The starting design is a nanobody modelled against a Tsukamurella lipoprotein of the LppP/LprE family, possibly just one domain of it.

Target: MGGSVDCTLNWVALGIHGTVSSPRQVLLFDHRKFAGTPTKKANAYTSVVGSSGPGQITVRFKWLAPSDPNAAPSGRADVRFQLMPQSPPRPLDPIPAPVAD

Starting binder: QVQLQESGGGLVQAGGSLRLTCALSERNFKVPLQGWFRQPPGKEREFVASLGPDYDETHYTDSVKGRFTISRDNAENTLYLQMNSLKTEDTAVYYCAAVGKKKKNKSNMYLYWGQGTQVTVSS

Predicted starting complex, target first:
């Protein structure tokens, strides 16, 4: 669990224990209030890698390209999520199709 | 279809204890139950406790640390929340959550919520 540098956009990760390839979902909170998830689908290899500003966290998505071994996904993208007044956090970068809903 | 069922809520005096239970209605799914959330009266849903996705870490919101204990029985696929030293501010509908599949033969996983169980703490 963690939060943005100003502790306004916070997060908790839920998922299957055991391996990095297990599906995960990131739950987003405006302070303590549940505010949604980055994607409807839970995705393997998903992590929160940091915060580049107030009300903002960066979610790192990874996915297997054809022929990738499970331990070495070659697909990756960082997507920033920005806390919004009275609406779910907004992606500031494109959500890649392999991890989208 | 994944369905979560909470139980164990009720009316209890301040200082008392309750144990909440969350189970899957469909026993042939292997969906680890992961977290507890609550919605106090007139407020939005908030985080209470979770098991981390890596290793068996536990996480708690500050207001329940030392009073609440999350645990899981993997053999029964059951999630628990032991709530001790209850306070009136713990009054809420409590929800469990899990990451799981719509059907056992599908690869995609989604976040699911339970129906909720009412906990009322009287002074």
């Amino acid at each position: 669990m963690g939060g943005s540098v100003d502790c306004t956009l916070n997060w908790v990760a839920l998922g299957i224990h055991g391996t990095v390839s297990s599906p995960r979902q990131v739950l987003l909170f405006d302070h303590r209030k549940f505010a949604g998830t980055p994607t409807k689908k839970a995705n393997a290899y998903t992590s929160v890698v940091g915060s580049s500003g107030p009300g903002q966290i960066t979610v790192r998505f990874k996915w297997l390209a054809p022929s990738d071994p499970n331990a070495a996904p070659s697909g990756r993208a960082d997507v920033r999520f920005q806390l919004m007044p009275q609406s779910p956090p907004r992606p500031l970068d494109p959500i890649p199709a392999p991890v989208a809903d | 279809q994944v369905q979560l069922q909470e139980s164990g809520g009720g009316l209890v005096q301040a200082g008392g204890s309750l144990r909440l239970t969350c189970a899957l209605s469909e026993r042939n799914f292997k969906v680890p139950l992961q977290g507890w959330f609550r919605q106090p009266p007139g407020k939005e849903r908030e985080f209470v406790a979770s098991l981390g996705p890596d290793y068996d870490e536990t996480h708690y919101t500050d207001s329940v640390k030392g009073r609440f204990t999350i645990s899981r029985d993997n053999a029964e696929n059951t999630l628990y929340l032991q709530m001790n030293s209850l306070k009136t501010e713990d009054t809420a509908v409590y929800y469990c959550a899990a990451v799981g599949k719509k059907k056992k033969n599908k690869s995609n996983m989604y976040l699911y919520w339970g129906q909720g169980t009412q906990v009322t703490v009287s002074s």

Numbering is sequential along each chain, not an antibody scheme. All structures and shifts in binding here come from computation, not measurement.

The binder lies across the target's strands, using its framework as well as its CDR loops. Framework residues Phe37, Phe47 and Trp113 cover a hydrophobic patch including target Val12, Leu14, Leu27, Phe29 and Phe34. Binder Arg45 and Met109 form backbone hydrogen bonds with target Phe34 and Ala42, respectively, and binder Glu46 makes a salt bridge with target Arg32.

Each candidate changes the template, the best binder so far, and replaces it only if predicted to bind better.

## Candidate 1

Q: With Gln34 to Leu and Leu111 to Tyr, is the binder stronger or weaker than the template?

A: Far weaker, by prediction, with no reliable pose. In CDR1, Gln34 hydrogen-bonds to the backbone of target Gly15, which a leucine side chain cannot do. In CDR3, Leu111 rests against target Leu27, where tyrosine may fit poorly. Either change could be responsible.

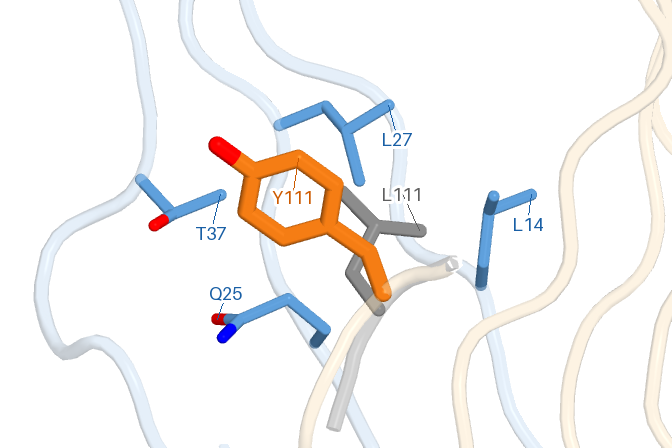
Leu111 to Tyr, overlaid on the template's pose near target Leu14, Gln25, Leu27 and Thr37, with the old side chain gray, the new one orange and target residues blue. Throughout, dashed lines are the polar contacts of just the one model drawn; the discussion ignores those that don't recur across predictions.

## Candidate 2

Q: Would Ser50 to Glu with Asp54 to Tyr hurt the binder's grip?

A: Yes, predicted binding weakens greatly, and the pose becomes uncertain. In CDR2, Ser50 grazes target Val12 and Leu14, hydrophobic company that probably suits a charged glutamate badly. Asp54 only brushes target His17, and tyrosine trades its charge for bulk.

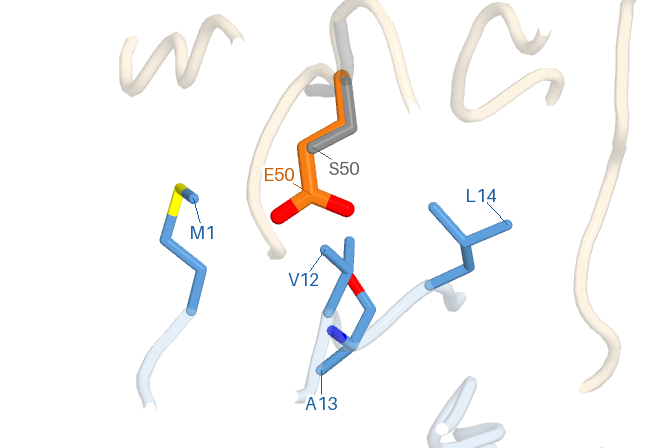
Ser50 to Glu, overlaid on the template's pose near target Met1, Val12, Ala13 and Leu14.

## Candidate 3

Q: If the template acquires Gln34 to Lys and Met109 to Gln, which way does binding move?

A: Most likely far downward, and no dependable pose emerges. Lysine puts a charge where Gln34 meets target Leu14 and Gly15. Met109, in CDR3, lies against target Ile16 and Pro23, nonpolar partners that plausibly prefer it to glutamine.

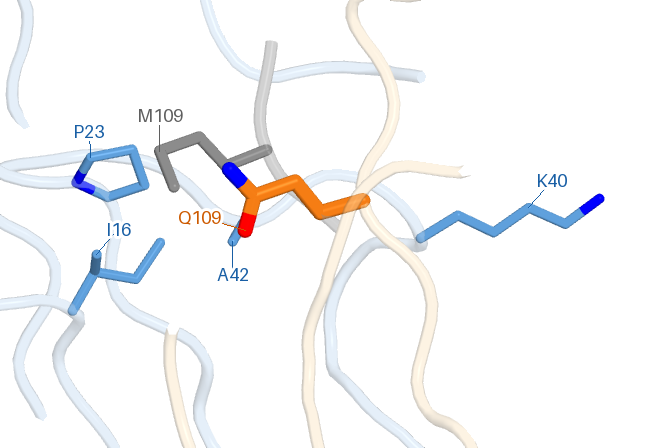
Met109 to Gln, with target Ile16, Pro23, Lys40 and Ala42.

## Candidate 4

Q: What happens to binding with Leu51 to Phe and Tyr110 to Arg?

A: It likely goes up, and both changes enter the template. In CDR2, Leu51 has no lasting target contact, while phenylalanine just reaches target Ala13 and Leu14. In CDR3, Tyr110 lies against target Lys40 and Lys41; arginine keeps only Lys40 and brings like charges together. Phe51 seems the likelier contributor, but these contacts hardly explain the gain.

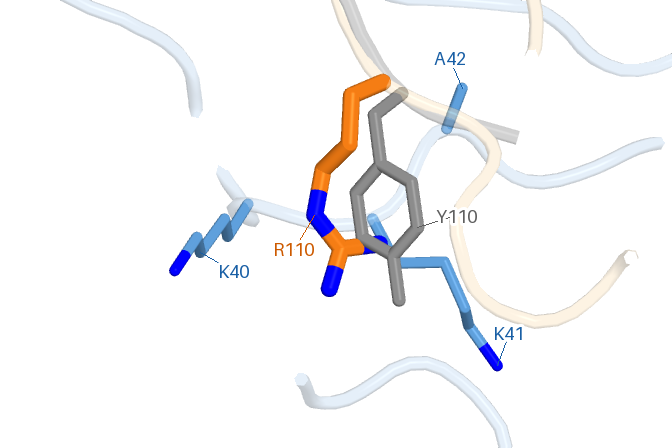
Tyr110 to Arg, with target Lys40, Lys41 and Ala42.

## Candidate 5

Q: Does pairing Asp56 to Glu with Ala97 to Leu lose or gain affinity?

A: It loses a great deal of predicted affinity and cannot be placed with confidence. Asp56, in CDR2, only skims target His17, and glutamate preserves its charge. Ala97, at the base of CDR3, sits just within reach of target Leu14, so a larger leucine may crowd the interface.

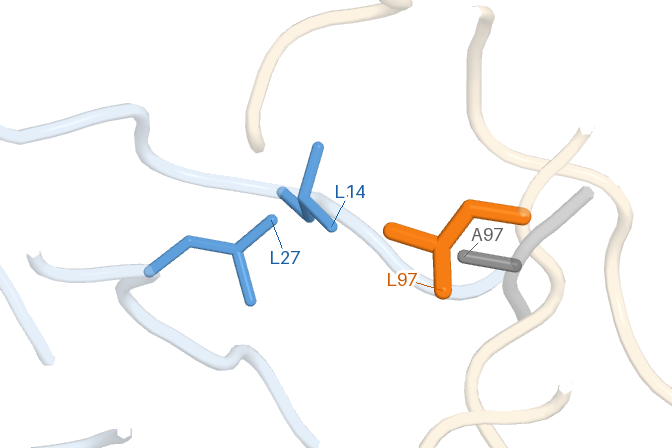
Ala97 to Leu, with target Leu14 and Leu27.

## Candidate 6

Q: Do Val99 to Leu and Arg110 to Tyr make a stronger binder or a weaker one?

A: A stronger one, by prediction. In CDR3, Val99 contacts only target Leu14, whereas the longer leucine also reaches Gly15, Ile16, Gln25 and Ala42, apparently filling a largely nonpolar hollow. Restoring Tyr110 removes the like-charge pairing with target Lys40 and recovers Lys41. Either change may help, despite lost packing between binder Gln34, Phe37 and Trp113 and target Gly15, Leu14 and Leu27, respectively. The template now carries Phe51, Leu99 and the original Tyr110.

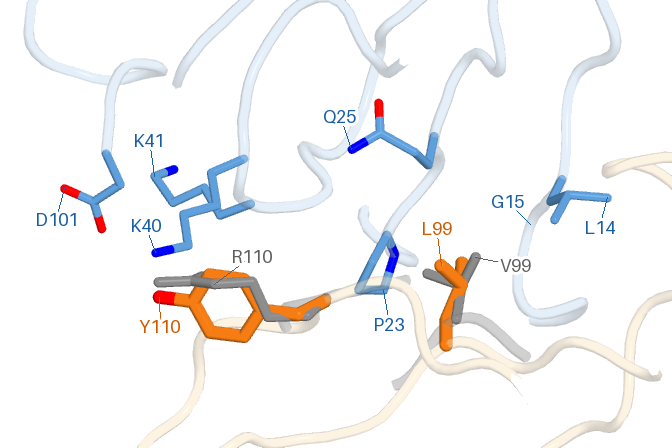
Val99 to Leu and Arg110 to Tyr, with target Leu14, Gly15, Gln25, Lys40 and Lys41.

## Candidate 7

Q: Would Gly52 to Leu with Pro53 to Thr loosen the binder's hold?

A: Yes, severely, according to a prediction that finds no convincing pose. In CDR2, Gly52 passes close to target Ala13 and Gly15, perhaps leaving no room for a side chain. Pro53 leans on target Ala13 and Arg24, and threonine gives up its rigid ring.

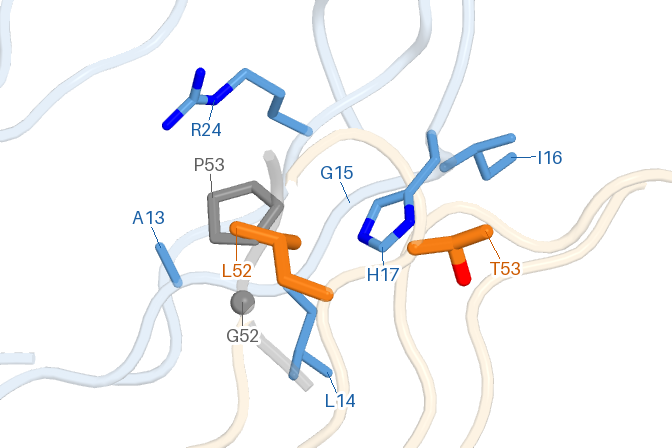
Pro53 to Thr and Gly52 to Leu, overlaid on the template's pose near target Ala13, Gly15 and Arg24.

## Candidate 8

Q: Suppose the template takes Gly52 to Ile and Leu99 to Pro: where does binding go?

A: Sharply downward, most likely, with the pose unresolved. Isoleucine adds branched bulk beside target Ala13 and Gly15. Proline lacks Leu99's reach across the hollow between target Leu14 and Ala42, and may also distort CDR3.

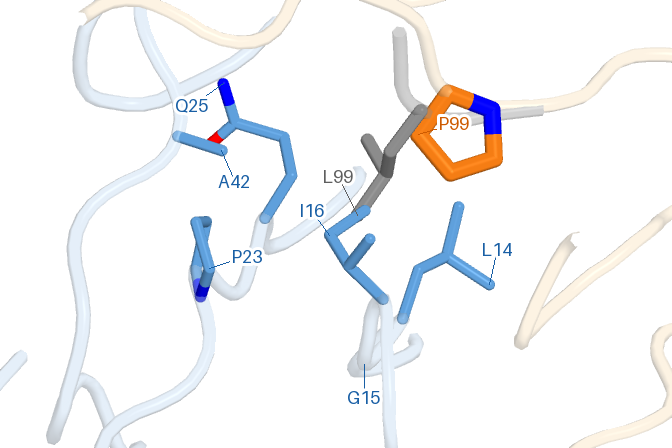
Leu99 to Pro, with target Leu14, Gly15, Ile16, Gln25 and Ala42.

## Candidate 9

Q: What becomes of binding with Tyr55 to Leu and Tyr110 to Glu?

A: It likely goes down. In CDR2, Leu55 meets target His17 more fully than tyrosine does and adds a backbone hydrogen bond to it. But Glu110 keeps target Lys40 without forming a salt bridge and loses Lys41, while binder Leu99 loses target Ile16. Opposite charge may not compensate for a ring lying along the lysine side chains.

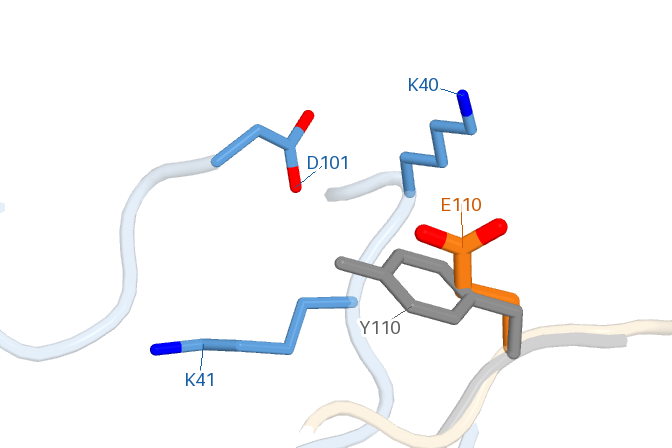
Tyr110 to Glu, with target Lys40, Lys41 and Asp101.

## Candidate 10

Q: Is affinity lost or gained with Phe51 to Pro and Leu111 to Trp?

A: Much is predicted to be lost, and no trustworthy pose remains. Proline replaces a ring that lightly touches target Ala13 and Leu14, and could disrupt the backbone leading into CDR2. Tryptophan may fit the leucine's place beside target Leu27 poorly.

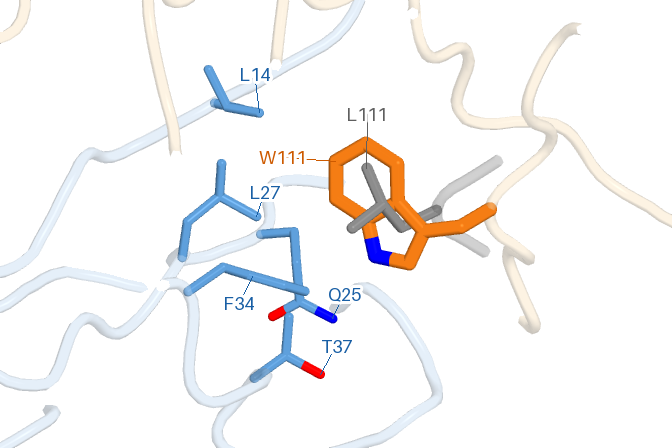
Leu111 to Trp, with target Leu14, Gln25, Leu27, Phe34 and Thr37.

## Candidate 11

Q: Which better describes the variant with Gln34 to Asn and Pro53 to Tyr: stronger than the template, or weaker?

A: Weaker, by prediction. Asn34, still an amide, retains target Leu14 and the hydrogen bond to Gly15. Tyr53 adds target Leu14 and Gly15 to proline's contacts, and binder Leu99 gains target Arg24. However, the template's salt bridge between binder Asp54 and Arg24 disappears, which may outweigh the extra packing.

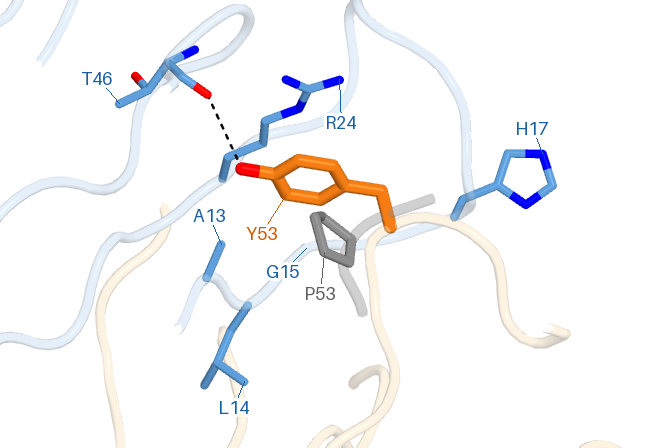
Pro53 to Tyr, with target Ala13, Leu14, Gly15 and Arg24.

## Candidate 12

Q: Would Pro53 to Trp with Tyr110 to Lys hurt binding?

A: Yes, predicted binding weakens greatly. Trp53 keeps proline's partners, spreads to target Leu14, Val26, Thr46 and Ser47, and hydrogen-bonds to the Leu14 backbone. Yet Lys110 loses target Lys41 and scarcely meets Lys40. The binder's Asp54 salt bridge also goes, as does packing of its Glu46 and Leu99 against target Arg32 and Gly15. New contacts seem to come at the expense of established ones.

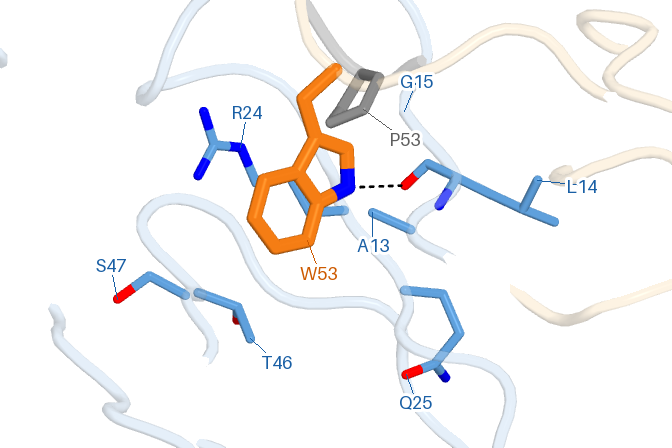
Pro53 to Trp, with target Ala13, Leu14, Arg24, Thr46 and Ser47.

## Candidate 13

Q: Given Gly52 to Gln and Leu111 to Pro, which direction does binding take?

A: Most likely steeply downward, with no settled pose. Glutamine brings a polar side chain to the apparently tight spot near target Ala13 and Gly15. Proline shortens the reach toward target Leu27 and constrains the CDR3 backbone.

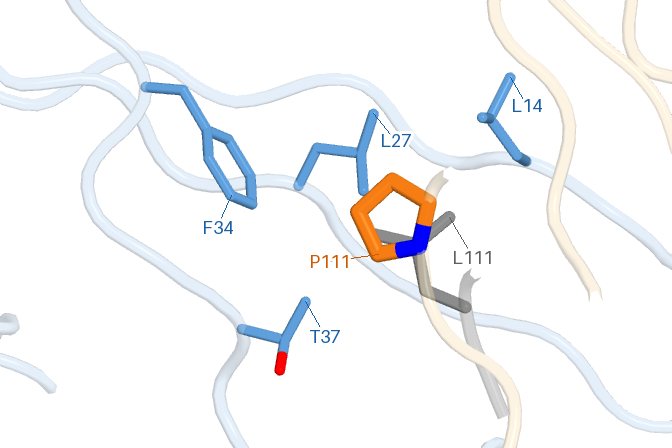
Leu111 to Pro, with target Leu14, Leu27, Phe34 and Thr37.

## Candidate 14

Q: How does binding respond to Gln34 to Leu and Gly52 to Lys?

A: It likely plunges, and the binder's placement is unreliable. Leu34 cannot supply the side-chain hydrogen bond to target Gly15, and Lys52 adds length and charge nearby. Nonpolar, polar and charged replacements for Gly52 have all accompanied a lost pose, suggesting a need for space or glycine's backbone flexibility.

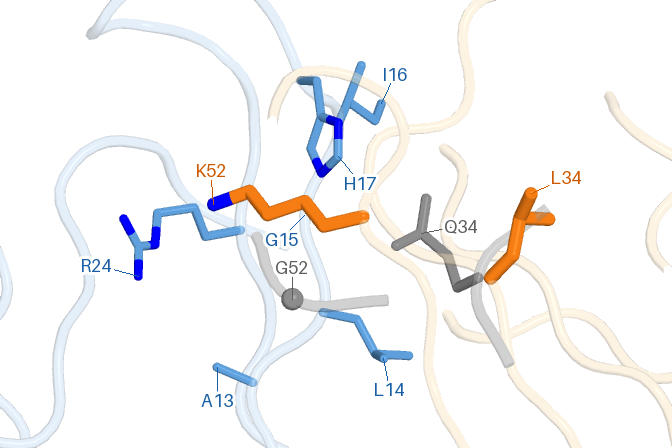
Gly52 to Lys and Gln34 to Leu, overlaid on the template's pose near target Ala13, Leu14 and Gly15.

## Candidate 15

Q: Does the binder lose or gain affinity with Pro53 to Val and Leu99 to Met?

A: It loses heavily in the prediction. Val53 holds target Arg24 but lets go of Ala13. Met99 keeps target Gln25 and shifts toward Pro23 and Arg24, leaving Leu14, Gly15, Ile16 and Ala42. Hydrophobicity alone seems insufficient for this hollow.

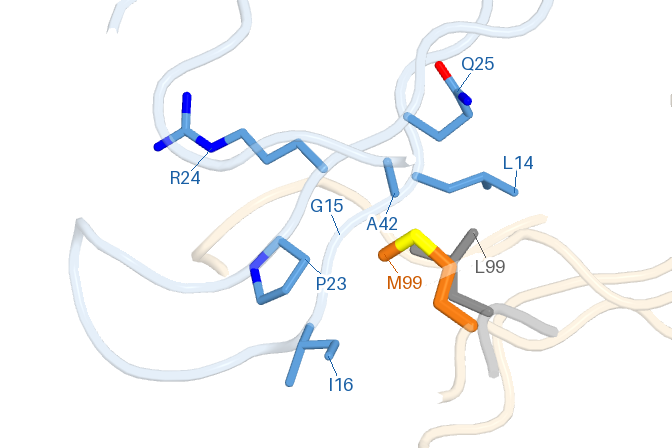
Leu99 to Met, with target Leu14, Ile16, Pro23, Arg24 and Gln25.

## Candidate 16

Q: With Asp56 to Arg and Leu111 to Ser, is this a stronger binder or a weaker one?

A: A much weaker one, as modelled. Neither residue at binder position 56 holds a steady target contact, though the charge reversal could act indirectly. Small, polar Ser111 swaps leucine's packing against target Leu27 for glancing contacts with Leu14, Gln25, Leu27 and Thr37, probably leaving a gap.

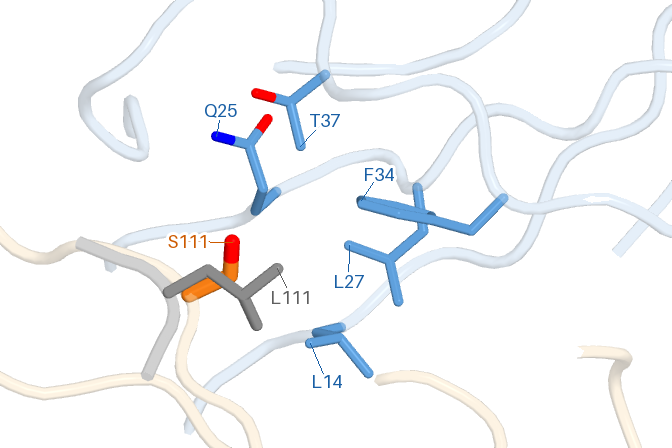
Leu111 to Ser, with target Leu14, Gln25, Leu27 and Thr37.

## Candidate 17

Q: Would Leu99 to Ile with Leu111 to Asn weaken the grip?

A: Yes, the predicted loss is large, and the pose is in doubt. Isoleucine branches nearer the backbone than leucine and may not span the hollow by target Leu14 the same way. Asparagine resembles leucine in outline but offers a polar amide to hydrophobic target Leu27.

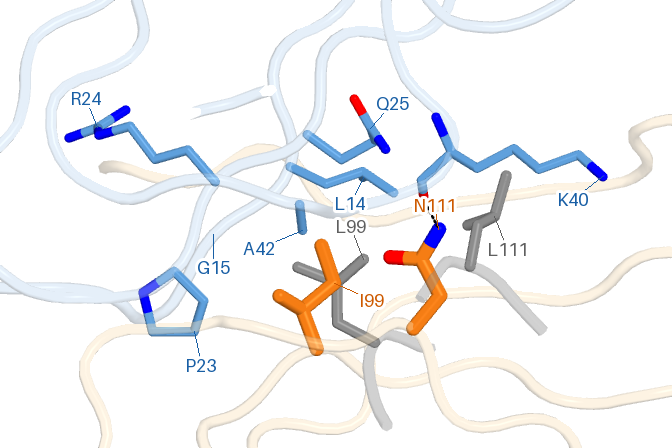
Leu99 to Ile and Leu111 to Asn, with target Leu14, Gly15, Gln25 and Ala42.

## Candidate 18

Q: If the template acquires Asp56 to His and Leu99 to His, which way does binding move?

A: Far downward, most likely. His56, like aspartate, makes no lasting target contact. The flat, polar His99 retains target Ile16 and Gln25 but loses Leu14, Gly15 and Ala42, while binder Leu111 parts from target Leu27. Binder Tyr55 gains packing against target Gly15 and hydrogen bonds to the Gly15 and Ile16 backbone, apparently too little to compensate.

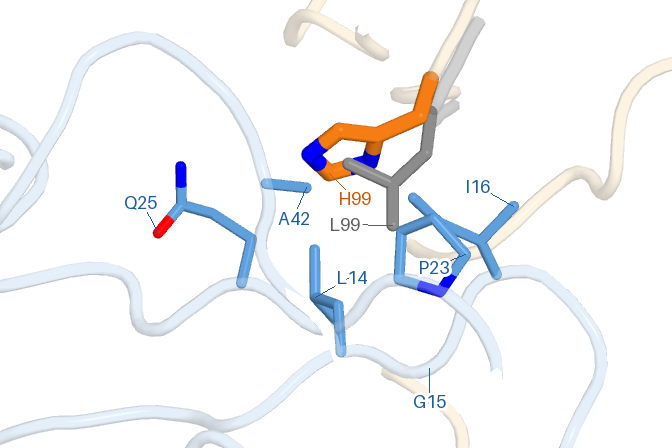
Leu99 to His, with target Leu14, Gly15, Ile16, Gln25 and Ala42.

## The best design

Candidate 6 is the best overall, with a confidently modelled interface and far better predicted binding than the start. Its net changes are Leu51 to Phe and Val99 to Leu.

Final binder: QVQLQESGGGLVQAGGSLRLTCALSERNFKVPLQGWFRQPPGKEREFVASFGPDYDETHYTDSVKGRFTISRDNAENTLYLQMNSLKTEDTAVYYCAALGKKKKNKSNMYLYWGQGTQVTVSS

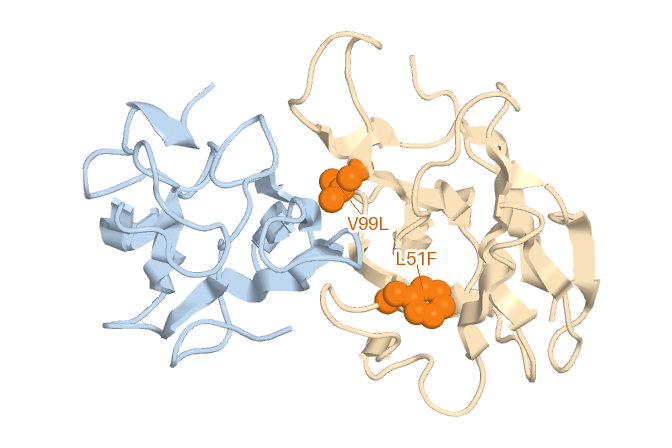
The final complex, with the target pale blue, the binder pale orange and side chains that differ from the start as orange spheres.

## What this target wants

Because changes came in pairs, preferences at single positions remain inferences. The predictions favor a hydrophobic center: binder Leu99 in the hollow by target Leu14, Leu111 against target Leu27, and Met109 against target Ile16 and Pro23. Binder Phe37, Phe47 and Trp113, never varied, cover the neighboring nonpolar surface, and Phe51 lies at its edge.

Around that center, they favor an amide at binder position 34 to hydrogen-bond with target Gly15, and Tyr110 along target Lys40 and Lys41, although arginine there appears tolerable. Binder Gly52 and Pro53 keep CDR2 compact, while Glu46 and Asp54 form salt bridges with target Arg32 and Arg24.

The predictions discourage side chains at binder position 52, added bulk or charge at 50 and 97, and departures from leucine at 99 and 111, even hydrophobic ones. They also discourage large rings at 53, where broader contact coincides with losing the salt bridge to target Arg24.